# Fitting an antibody around a lysine on a DUF6173 protein

A lysine stood out from a strand of the target, a DUF6173 family protein from Clostridiaceae. In the starting antibody Fv, aspartates from the heavy chain (HC) and light chain (LC) met its charge, while a phenylalanine lay against it.

Target: MELNYLNASGKSAVTGNPPLKEILNAIQAFEQNLEEHQEIALKLGGFGQSLTMFAEEIQCINDNMILFKGVSPHGEACTLIQHISQVNFILAAVPKSRDAETARRIKFMI

Starting design: VH: EVQLVESGGGLVQPGGSLRLSCATSGYSFNKYYMHWVRQAPGKGLEWVASIDPSSGSTNYNQRFKGRFTISLDKSKRTAYLQMNSLRAEDTAVYYCASSGFDILSYWGQGTLVTVSS VL: DIQMTQSPSSLSASVGDRVTITCRASQSLSGLFSDDLHWYQQKPGKAPKVLISYVPRLVSGVPSRFSGSGSGTDFTLTISSLQPEDFATYYCQHYDNGPFTFGQGTKVEIK

Modelled complex:
């Protein structure tokens, strides 16, 4: 069964109420299939604006809340907190940043 | 190593048809969008079409009014561009490219299509 | 759909010159943390390659003499000290679930 909120091309379904574990497993599986010189840009839709951050860490606050930590394209620290019922993002494979020795991989703090 | 290799270009008369191929290797074919982008001699880049290998969903530049069809064969890790009712203005180098979403990270070297009498 | 206009269409410059290329979008490309505007370099007879993903973020392998700036509708690509290998055509590009849109290109030539 393919999850609607994450697919082969990084698109996610808008309206999921998937268990938190399934969301984390899908992100991890997407990352495991990345070309080694690419990393994840997290793209958020549904607010009338695009949002892009380069995720470095995912935490679970509880069974219902996900916290994403990372940096903006300007290198500024940013944090995104979402309830699992509001999960609506795309994982985009992009080339790694110039100044990084290796492509970012997400640390899961769960 | 990621490689994209176009083939199938050549000389064709106006009104004719041609199918381009893009053979890929070195990455998970199902995890990246495939695109065709063309460049007429001395001109800029023009996006033609895209396909999502996981869903089969396609997106087209409306300028081509259904004359061009993008498709793929997952078992061969190959994308195709079927071009029908060709016109002189379709003369261009045709690139295949792949993206994770919005950035065309990997490109082939292109194949030339010349449409003339 | 969003349209992008680059200027100049071409320019001539010498090695060591500072070069500035502009890209204007017909609608704002701004998001919360980012602008979805990308820059590519294409050398003669070669396929394009990515220089900047999500202005101002430089991608791997790109020399620090390249920089991107701007927000909203107005963006620039700057080469602080032009090198022989920088003579190429430069494109801005945007995508937000519609068409993939390129600027018409800016050719940088040897003076």
């Amino acid at each position: 069964m393919e999850l609607n909120y994450l697919n082969a091309s990084g698109k996610s379904a808008v309206t999921g109420n998937p268990p938190l574990k399934e969301i984390l497993n899908a992100i991890q599986a997407f990352e495991q299939n990345l070309e080694e010189h690419q990393e994840i840009a997290l793209k958020l839709g549904g607010f009338g604006q695009s949002l892009t951050m380069f995720a470095e860490e995912i935490q679970c606050i509880n069974d219902n809340m996900i916290l994403f930590k990372g940096v903006s394209p300007h290198g500024e620290a940013c944090t995104l907190i979402q309830h699992i019922s509001q999960v609506n993002f795309i994982l985009a494979a992009v080339p790694k940043s110039r100044d990084a020795e290796t492509a970012r991989r997400i640390k899961f703090m769960i | 190593e990621v490689q994209l290799v176009e083939s199938g270009g050549g000389l064709v008369q106006p009104g004719g048809s041609l199918r381009l191929s893009c053979a890929t290797s070195g990455y998970s074919f199902n995890k990246y969008y495939m695109h065709w982008v063309r460049q007429a001699p001395g001109k800029g880049l023009e996006w033609v079409a895209s396909i999502d290998p996981s869903s089969g969903s396609t997106n087209y530049n409306q300028r081509f009014k259904g004359r061009f069809t993008i498709s793929l064969d997952k078992s061969k890790r190959t994308a195709y561009l079927q071009m029908n009712s060709l016109r002189a203005e379709d003369t261009a180098v045709y690139y295949c490219a792949s993206s994770g979403f919005d950035i065309l990270s990997y490109w082939g070297q292109g194949t030339l299509v010349t449409v003339s009498s | 759909d969003i349209q992008m206009t680059q200027s100049p269409s071409s320019l001539s410059a010498s090695v060591g010159d500072r070069v500035t290329i502009t890209c204007r979008a017909s609608q704002s490309l701004s998001g919360l943390f980012s602008d979805d505007l990308h820059w590519y370099q294409q050398k003669p007879g070669k396929a394009p390659k990515v220089l900047i993903s999500y202005v101002p973020r430089l991608v791997s392998g790109v020399p620090s003499r390249f920089s991107g700036s701007g927000s909203g509708t107005d963006f620039t690509l700057t080469i602080s000290s032009l090198q022989p290998e920088d003579f190429a055509t430069y494109y801005c590009q945007h995508y937000d679930n519609g068409p993939f849109t390129f600027g018409q290109g800016t050719k940088v030539e040897i003076k």

That lysine was Lys43. Binder residues carry HC or LC, and all others belong to the target. Numbering is sequential along each chain, following no antibody scheme. Every verdict on binding, like every structure, came from computation rather than measurement. Each trial edited the best design so far, called the reference.

## 1. HC I103L + LC S34I

HC Ile103 rested on Val94, while LC Ser34 hydrogen-bonded to Thr52 and touched Pro73. The variant ranked far worse. It could not be placed reliably on the target, so neither edit could be singled out.

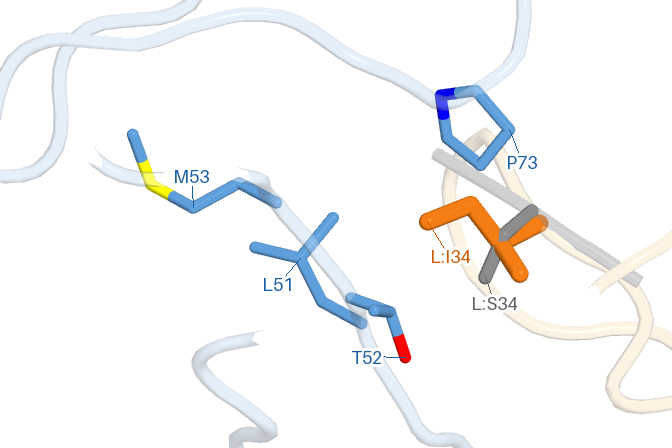
LC S34I near Thr52 and Pro73, with the old side chain gray, the new one orange and target residues blue. These views use one predicted model apiece and draw its polar contacts as dashes; a bond that most other predictions lack is treated as absent in the text.

## 2. LC F33N

In CDR-L1, LC Phe33 lay against Leu51 and Cys78. Predicted affinity increased with asparagine, and this became the reference. LC Asn33 kept the Leu51 contact and hydrogen-bonded to the Thr52 backbone, suggesting that this strand favored a polar partner over a ring.

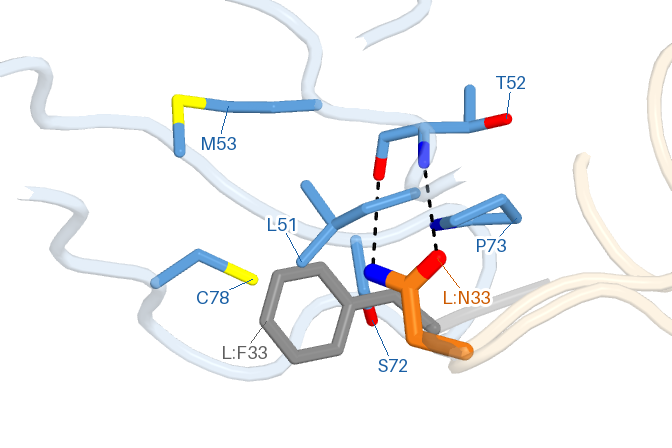
LC F33N beside Leu51, Thr52 and Cys78.

## 3. HC D102H + HC S105D

In CDR-H3 of this reference, HC Asp102 only grazed Lys43, and HC Ser105 hydrogen-bonded to Gln38. The pair was predicted to bind far worse. No dependable pose emerged. Removing an acid near Lys43 may have hurt, but that edit was not isolated.

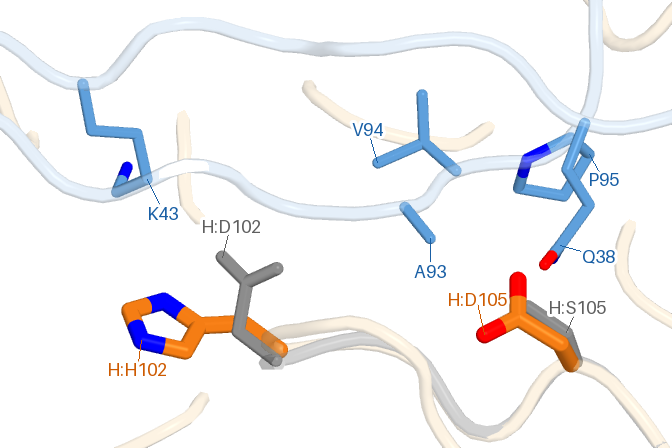
HC D102H + HC S105D laid onto the earlier pose, near Gln38 and Lys43.

## 4. HC G100L

HC Gly100 sat just within reach of Leu91, Ala92 and Ala93. With leucine, predicted affinity decreased sharply. The new side chain reached Phe30 and Ala93, but HC Val2 and HC Tyr32 lost contacts with Glu35. The added bulk probably displaced its neighbors.

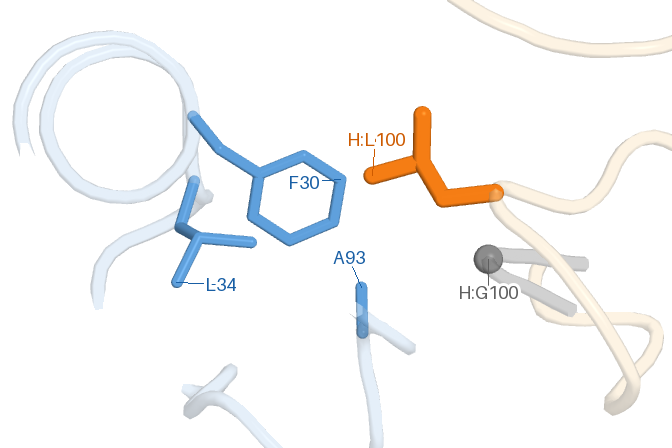
HC G100L with Phe30, Leu34 and Ala93.

## 5. LC P56S

LC Pro56, in CDR-L2, leaned on His74. Serine ranked far worse. It hydrogen-bonded to His74, but LC Ser34 lost its bond to Thr52 and LC Arg57 left Pro73. Proline's rigidity may have held the loop in a useful shape.

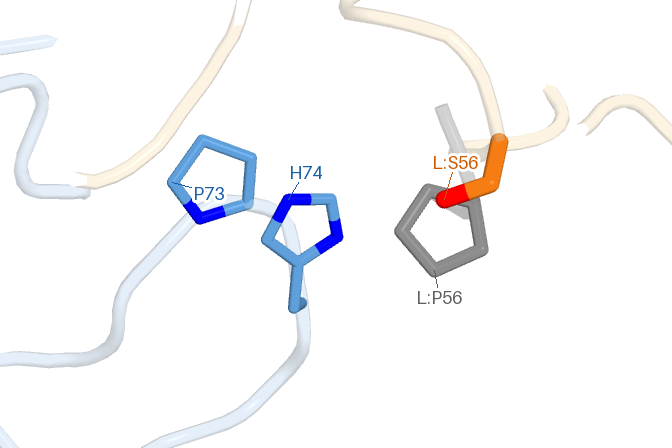
LC P56S beside Pro73 and His74.

## 6. LC P56M

The same proline against His74 became methionine. This design was predicted to bind worse. Methionine still touched His74, but LC Leu32 lost its backbone bond to Ser50. Neither a polar nor a greasy replacement matched proline, again suggesting a role in loop shape.

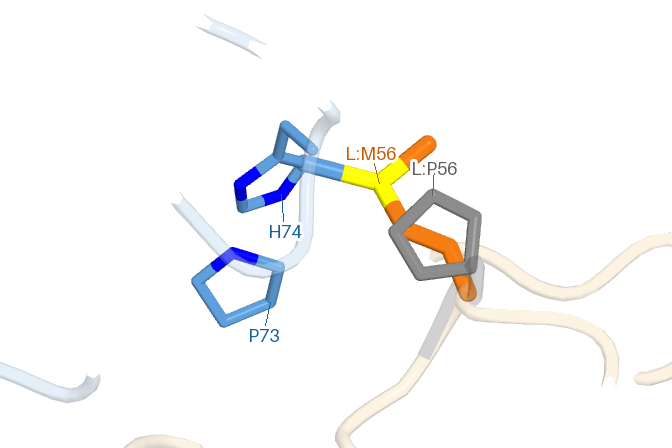
LC P56M beside Pro73 and His74.

## 7. HC K31F

HC Lys31, in CDR-H1, touched the target's Asn33. Phenylalanine ranked better and was carried forward. Its ring spread across target Phe30, Asn33 and Leu34, a largely nonpolar helix end that likely suited it better than a charged chain.

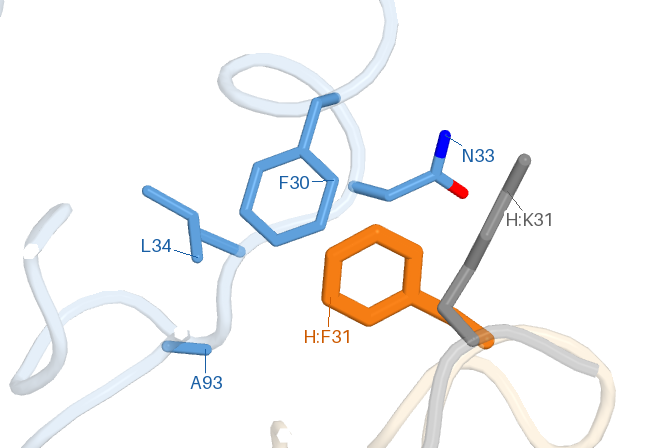
HC K31F against target Phe30, Asn33 and Leu34.

## 8. LC L32K

LC Leu32 lay along Gln49, Ser50 and Leu51, bonding backbone to backbone with Ser50. Lysine caused a large decrease in predicted affinity. The pose shifted, leaving it only brushing Gln49 and Ser50. A charge was probably a poor substitute for nonpolar contact with Leu51.

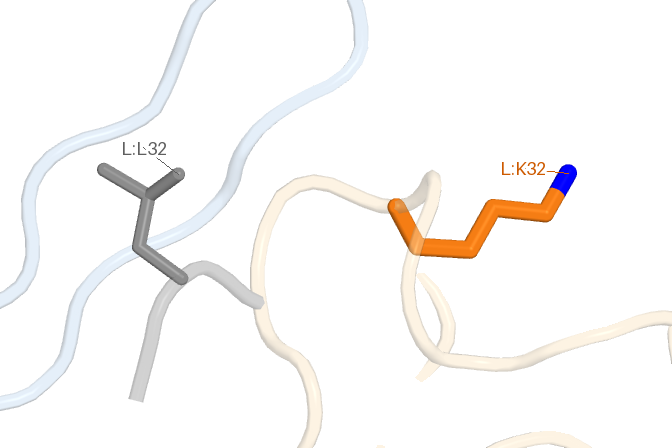
LC L32K, with the old binder laid onto the new pose.

## 9. LC Y54F

LC Tyr54 nestled against the target's Phe54 and Pro73. Without its hydroxyl, the design ranked worse. The ring additionally touched Lys43, Thr52 and Val94, while HC Tyr106 lost its bond to Glu35. These contacts did not clearly explain the decline.

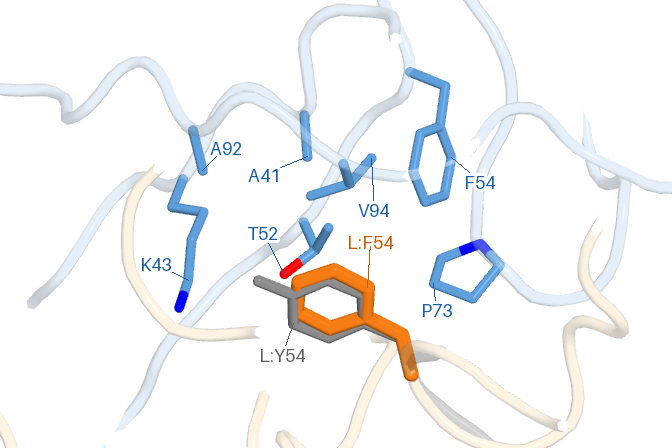
LC Y54F among target Lys43, Phe54, Pro73 and Val94.

## 10. HC F31L + LC S34K

HC Phe31 covered target Phe30, Asn33 and Leu34, and LC Ser34 bonded to Thr52 beside Pro73. Together the edits ranked far worse. Leucine kept those partners, whereas lysine found no lasting contact and LC Asn33 lost hold of Leu51 and Thr52. That cast suspicion on the lysine without isolating it.

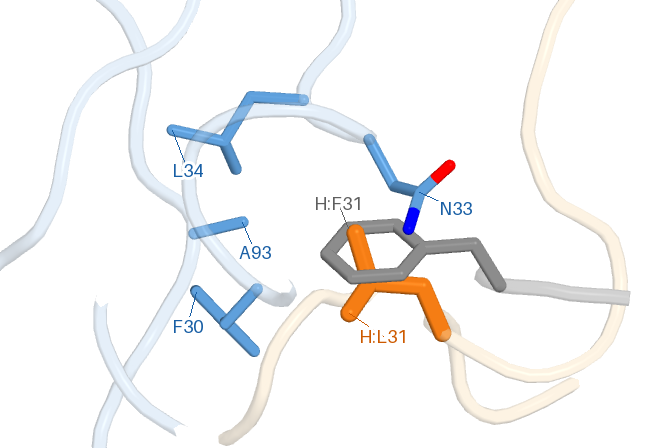
HC F31L against target Phe30, Asn33 and Leu34.

## 11. HC Y32W

HC Tyr32 hydrogen-bonded to Gln38 and the Glu35 backbone, and touched Ala93. Tryptophan left predicted affinity about unchanged and was not kept. It lay against Gln38 and Ala93 without those bonds, so aromatic contact may have been enough here.

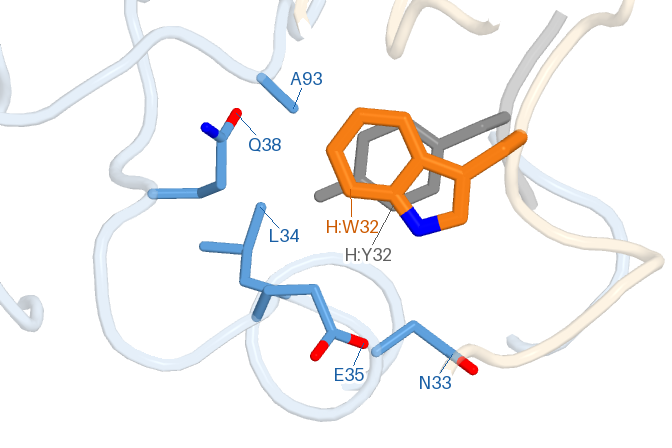
HC Y32W near Glu35, Gln38 and Ala93.

## 12. LC Y54M

Methionine replaced LC Tyr54 against target Phe54 and Pro73. The result was predicted to bind far worse. It touched target Phe54 and Val94 but not Pro73, and the salt bridge from HC Asp102 to Lys43 disappeared. A flexible chain apparently could not support this region as a ring did.

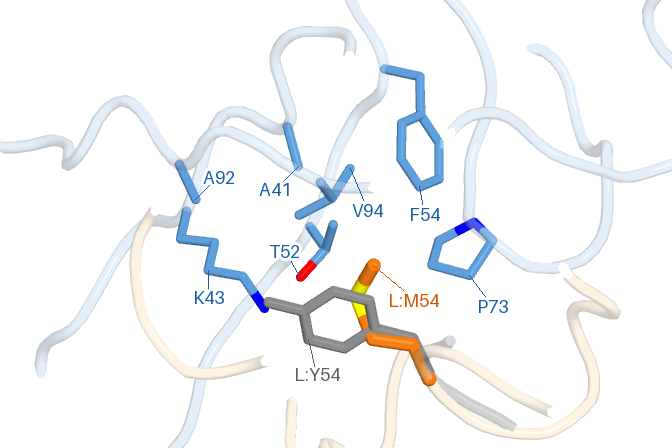
LC Y54M among target Lys43, Phe54, Pro73 and Val94.

## 13. LC S60D

LC Ser60 hydrogen-bonded to Lys96 through both backbone and side chain. Aspartate ranked about the same, and the reference stood. It kept the backbone bond and formed a salt bridge with Lys96, whose benefit was perhaps offset by the cost of shedding water.

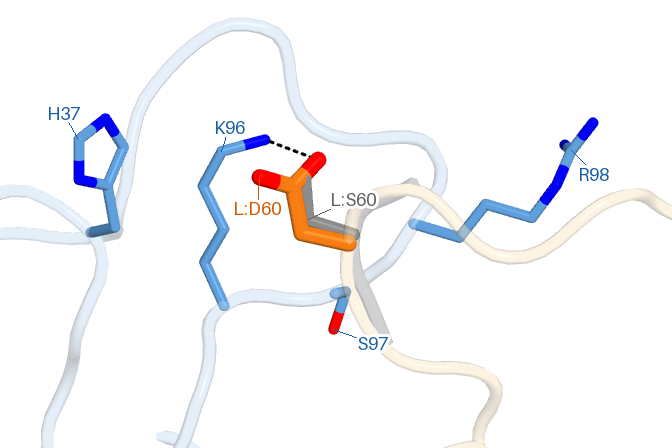
LC S60D near Lys96 and Arg98.

## 14. HC S105E + LC S60G

HC Ser105 bonded to Gln38, and LC Ser60 to Lys96. Predicted affinity increased, and both edits entered the reference. HC Glu105 hydrogen-bonded to His37 as well as Gln38 and touched Pro95, while LC Gly60 retained the backbone bond to Lys96. Glutamate's reach plausibly helped, though the credit belonged to the pair.

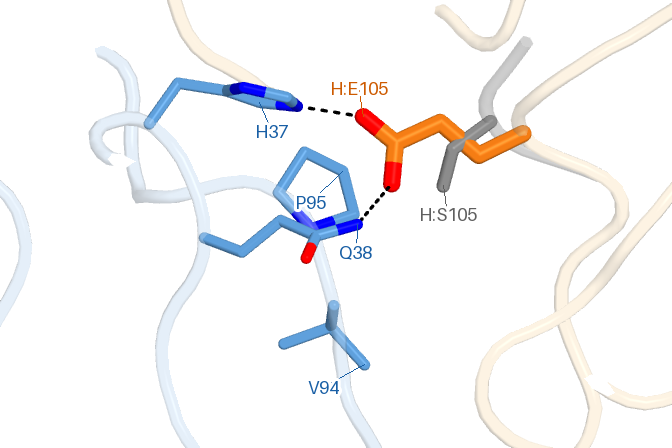
HC S105E with His37, Gln38 and Pro95.

## 15. LC L32M

LC Leu32 touched Gln49 and Leu51 and paired with the Ser50 backbone. Methionine was predicted to bind about equally well and was not adopted. It preserved the backbone bond and Leu51 contact, which, set against lysine's result, suggested a need for nonpolar character.

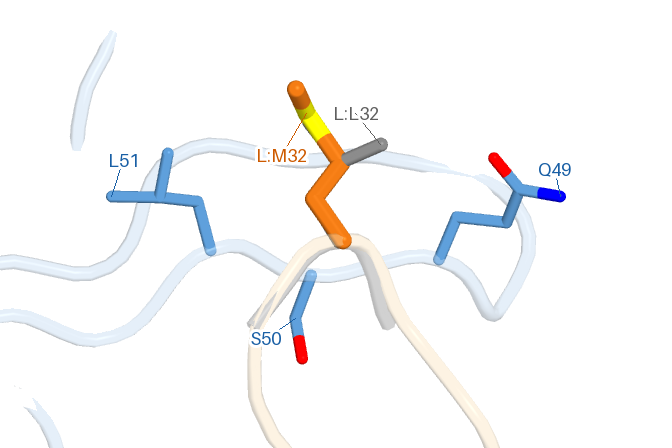
LC L32M along Gln49, Ser50 and Leu51.

## 16. LC Y54L

LC Tyr54 now contacted target Lys43, Thr52, Phe54 and Pro73. Leucine ranked far worse. It touched only the target's Phe54, and HC Asp102 again lost its salt bridge. With phenylalanine the mildest loss at this position, both ring and hydroxyl seemed to matter.

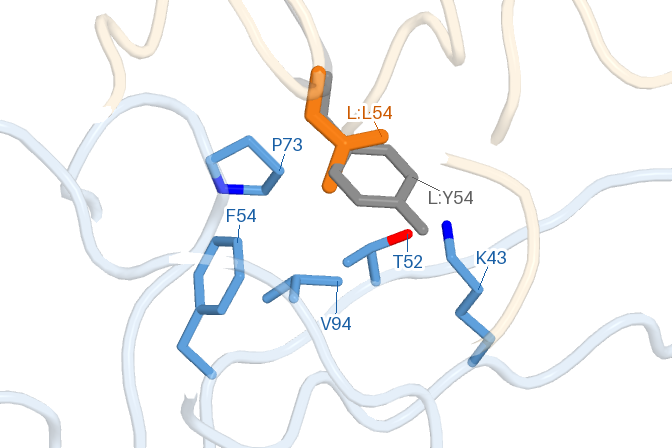
LC Y54L among target Lys43, Thr52, Phe54 and Pro73.

## 17. HC F31S + HC G100Y

HC Phe31 covered the helix end and Ala93, while HC Gly100 skimmed Leu91 through Ala93. Predicted affinity decreased steeply. Serine made no stable contact, and tyrosine reached Phe30, Ala92 and Ala93 as HC Phe101 left Ala92. Lost coverage and crowding may both have contributed.

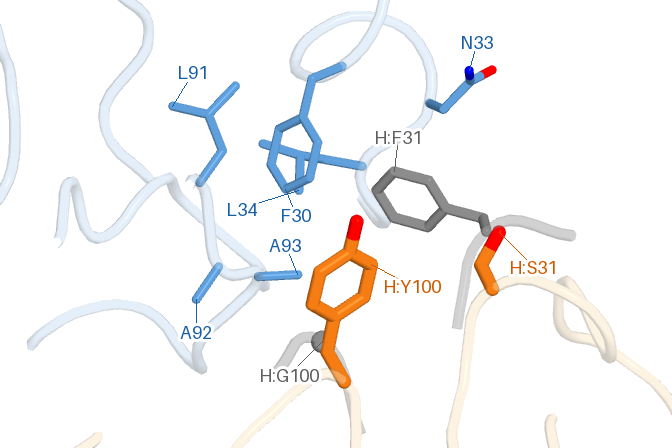
HC F31S + HC G100Y near Phe30, Leu34, Ala92 and Ala93.

## What the target favored

The best design came from trial 14 and carried HC K31F + HC S105E + LC F33N + LC S60G. It ranked far better than the start, with a confidently predicted interface.

Final design: VH: EVQLVESGGGLVQPGGSLRLSCATSGYSFNFYYMHWVRQAPGKGLEWVASIDPSSGSTNYNQRFKGRFTISLDKSKRTAYLQMNSLRAEDTAVYYCASSGFDILEYWGQGTLVTVSS VL: DIQMTQSPSSLSASVGDRVTITCRASQSLSGLNSDDLHWYQQKPGKAPKVLISYVPRLVGGVPSRFSGSGSGTDFTLTISSLQPEDFATYYCQHYDNGPFTFGQGTKVEIK

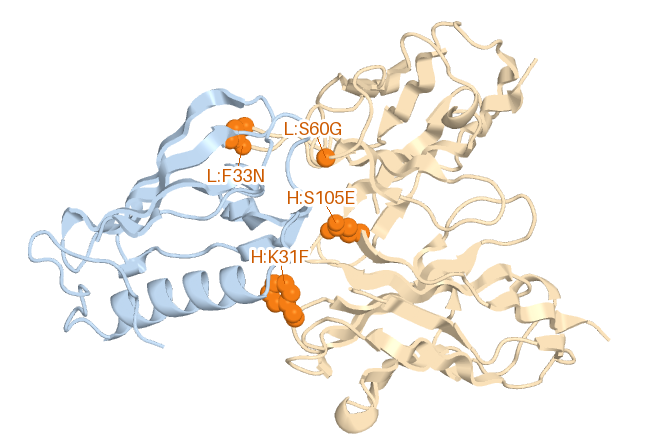
The final complex, with the target pale blue, the binder pale orange and side chains that differ from the start as orange spheres.

The favored design surrounded Lys43 with the acids HC Asp102 and LC Asp36 and the rings of HC Phe101 and LC Tyr54. HC Ile103 covered Val94, and LC Arg57 paired with Glu39. Of these positions, only LC 54 was edited alone, and tyrosine outranked every replacement.

Elsewhere, the predictions favored aromatics at HC 31 and HC 32, a nonpolar chain at LC 32, asparagine at LC 33 and proline at LC 56. They also favored glutamate at HC 105 together with glycine at LC 60 and, on evidence from paired edits only, keeping serine at LC 34.

They disfavored bulk at HC 100, lysine at LC 32 and nonaromatic chains at LC 54. A new contact was no guarantee of higher predicted affinity, especially when neighboring residues lost theirs.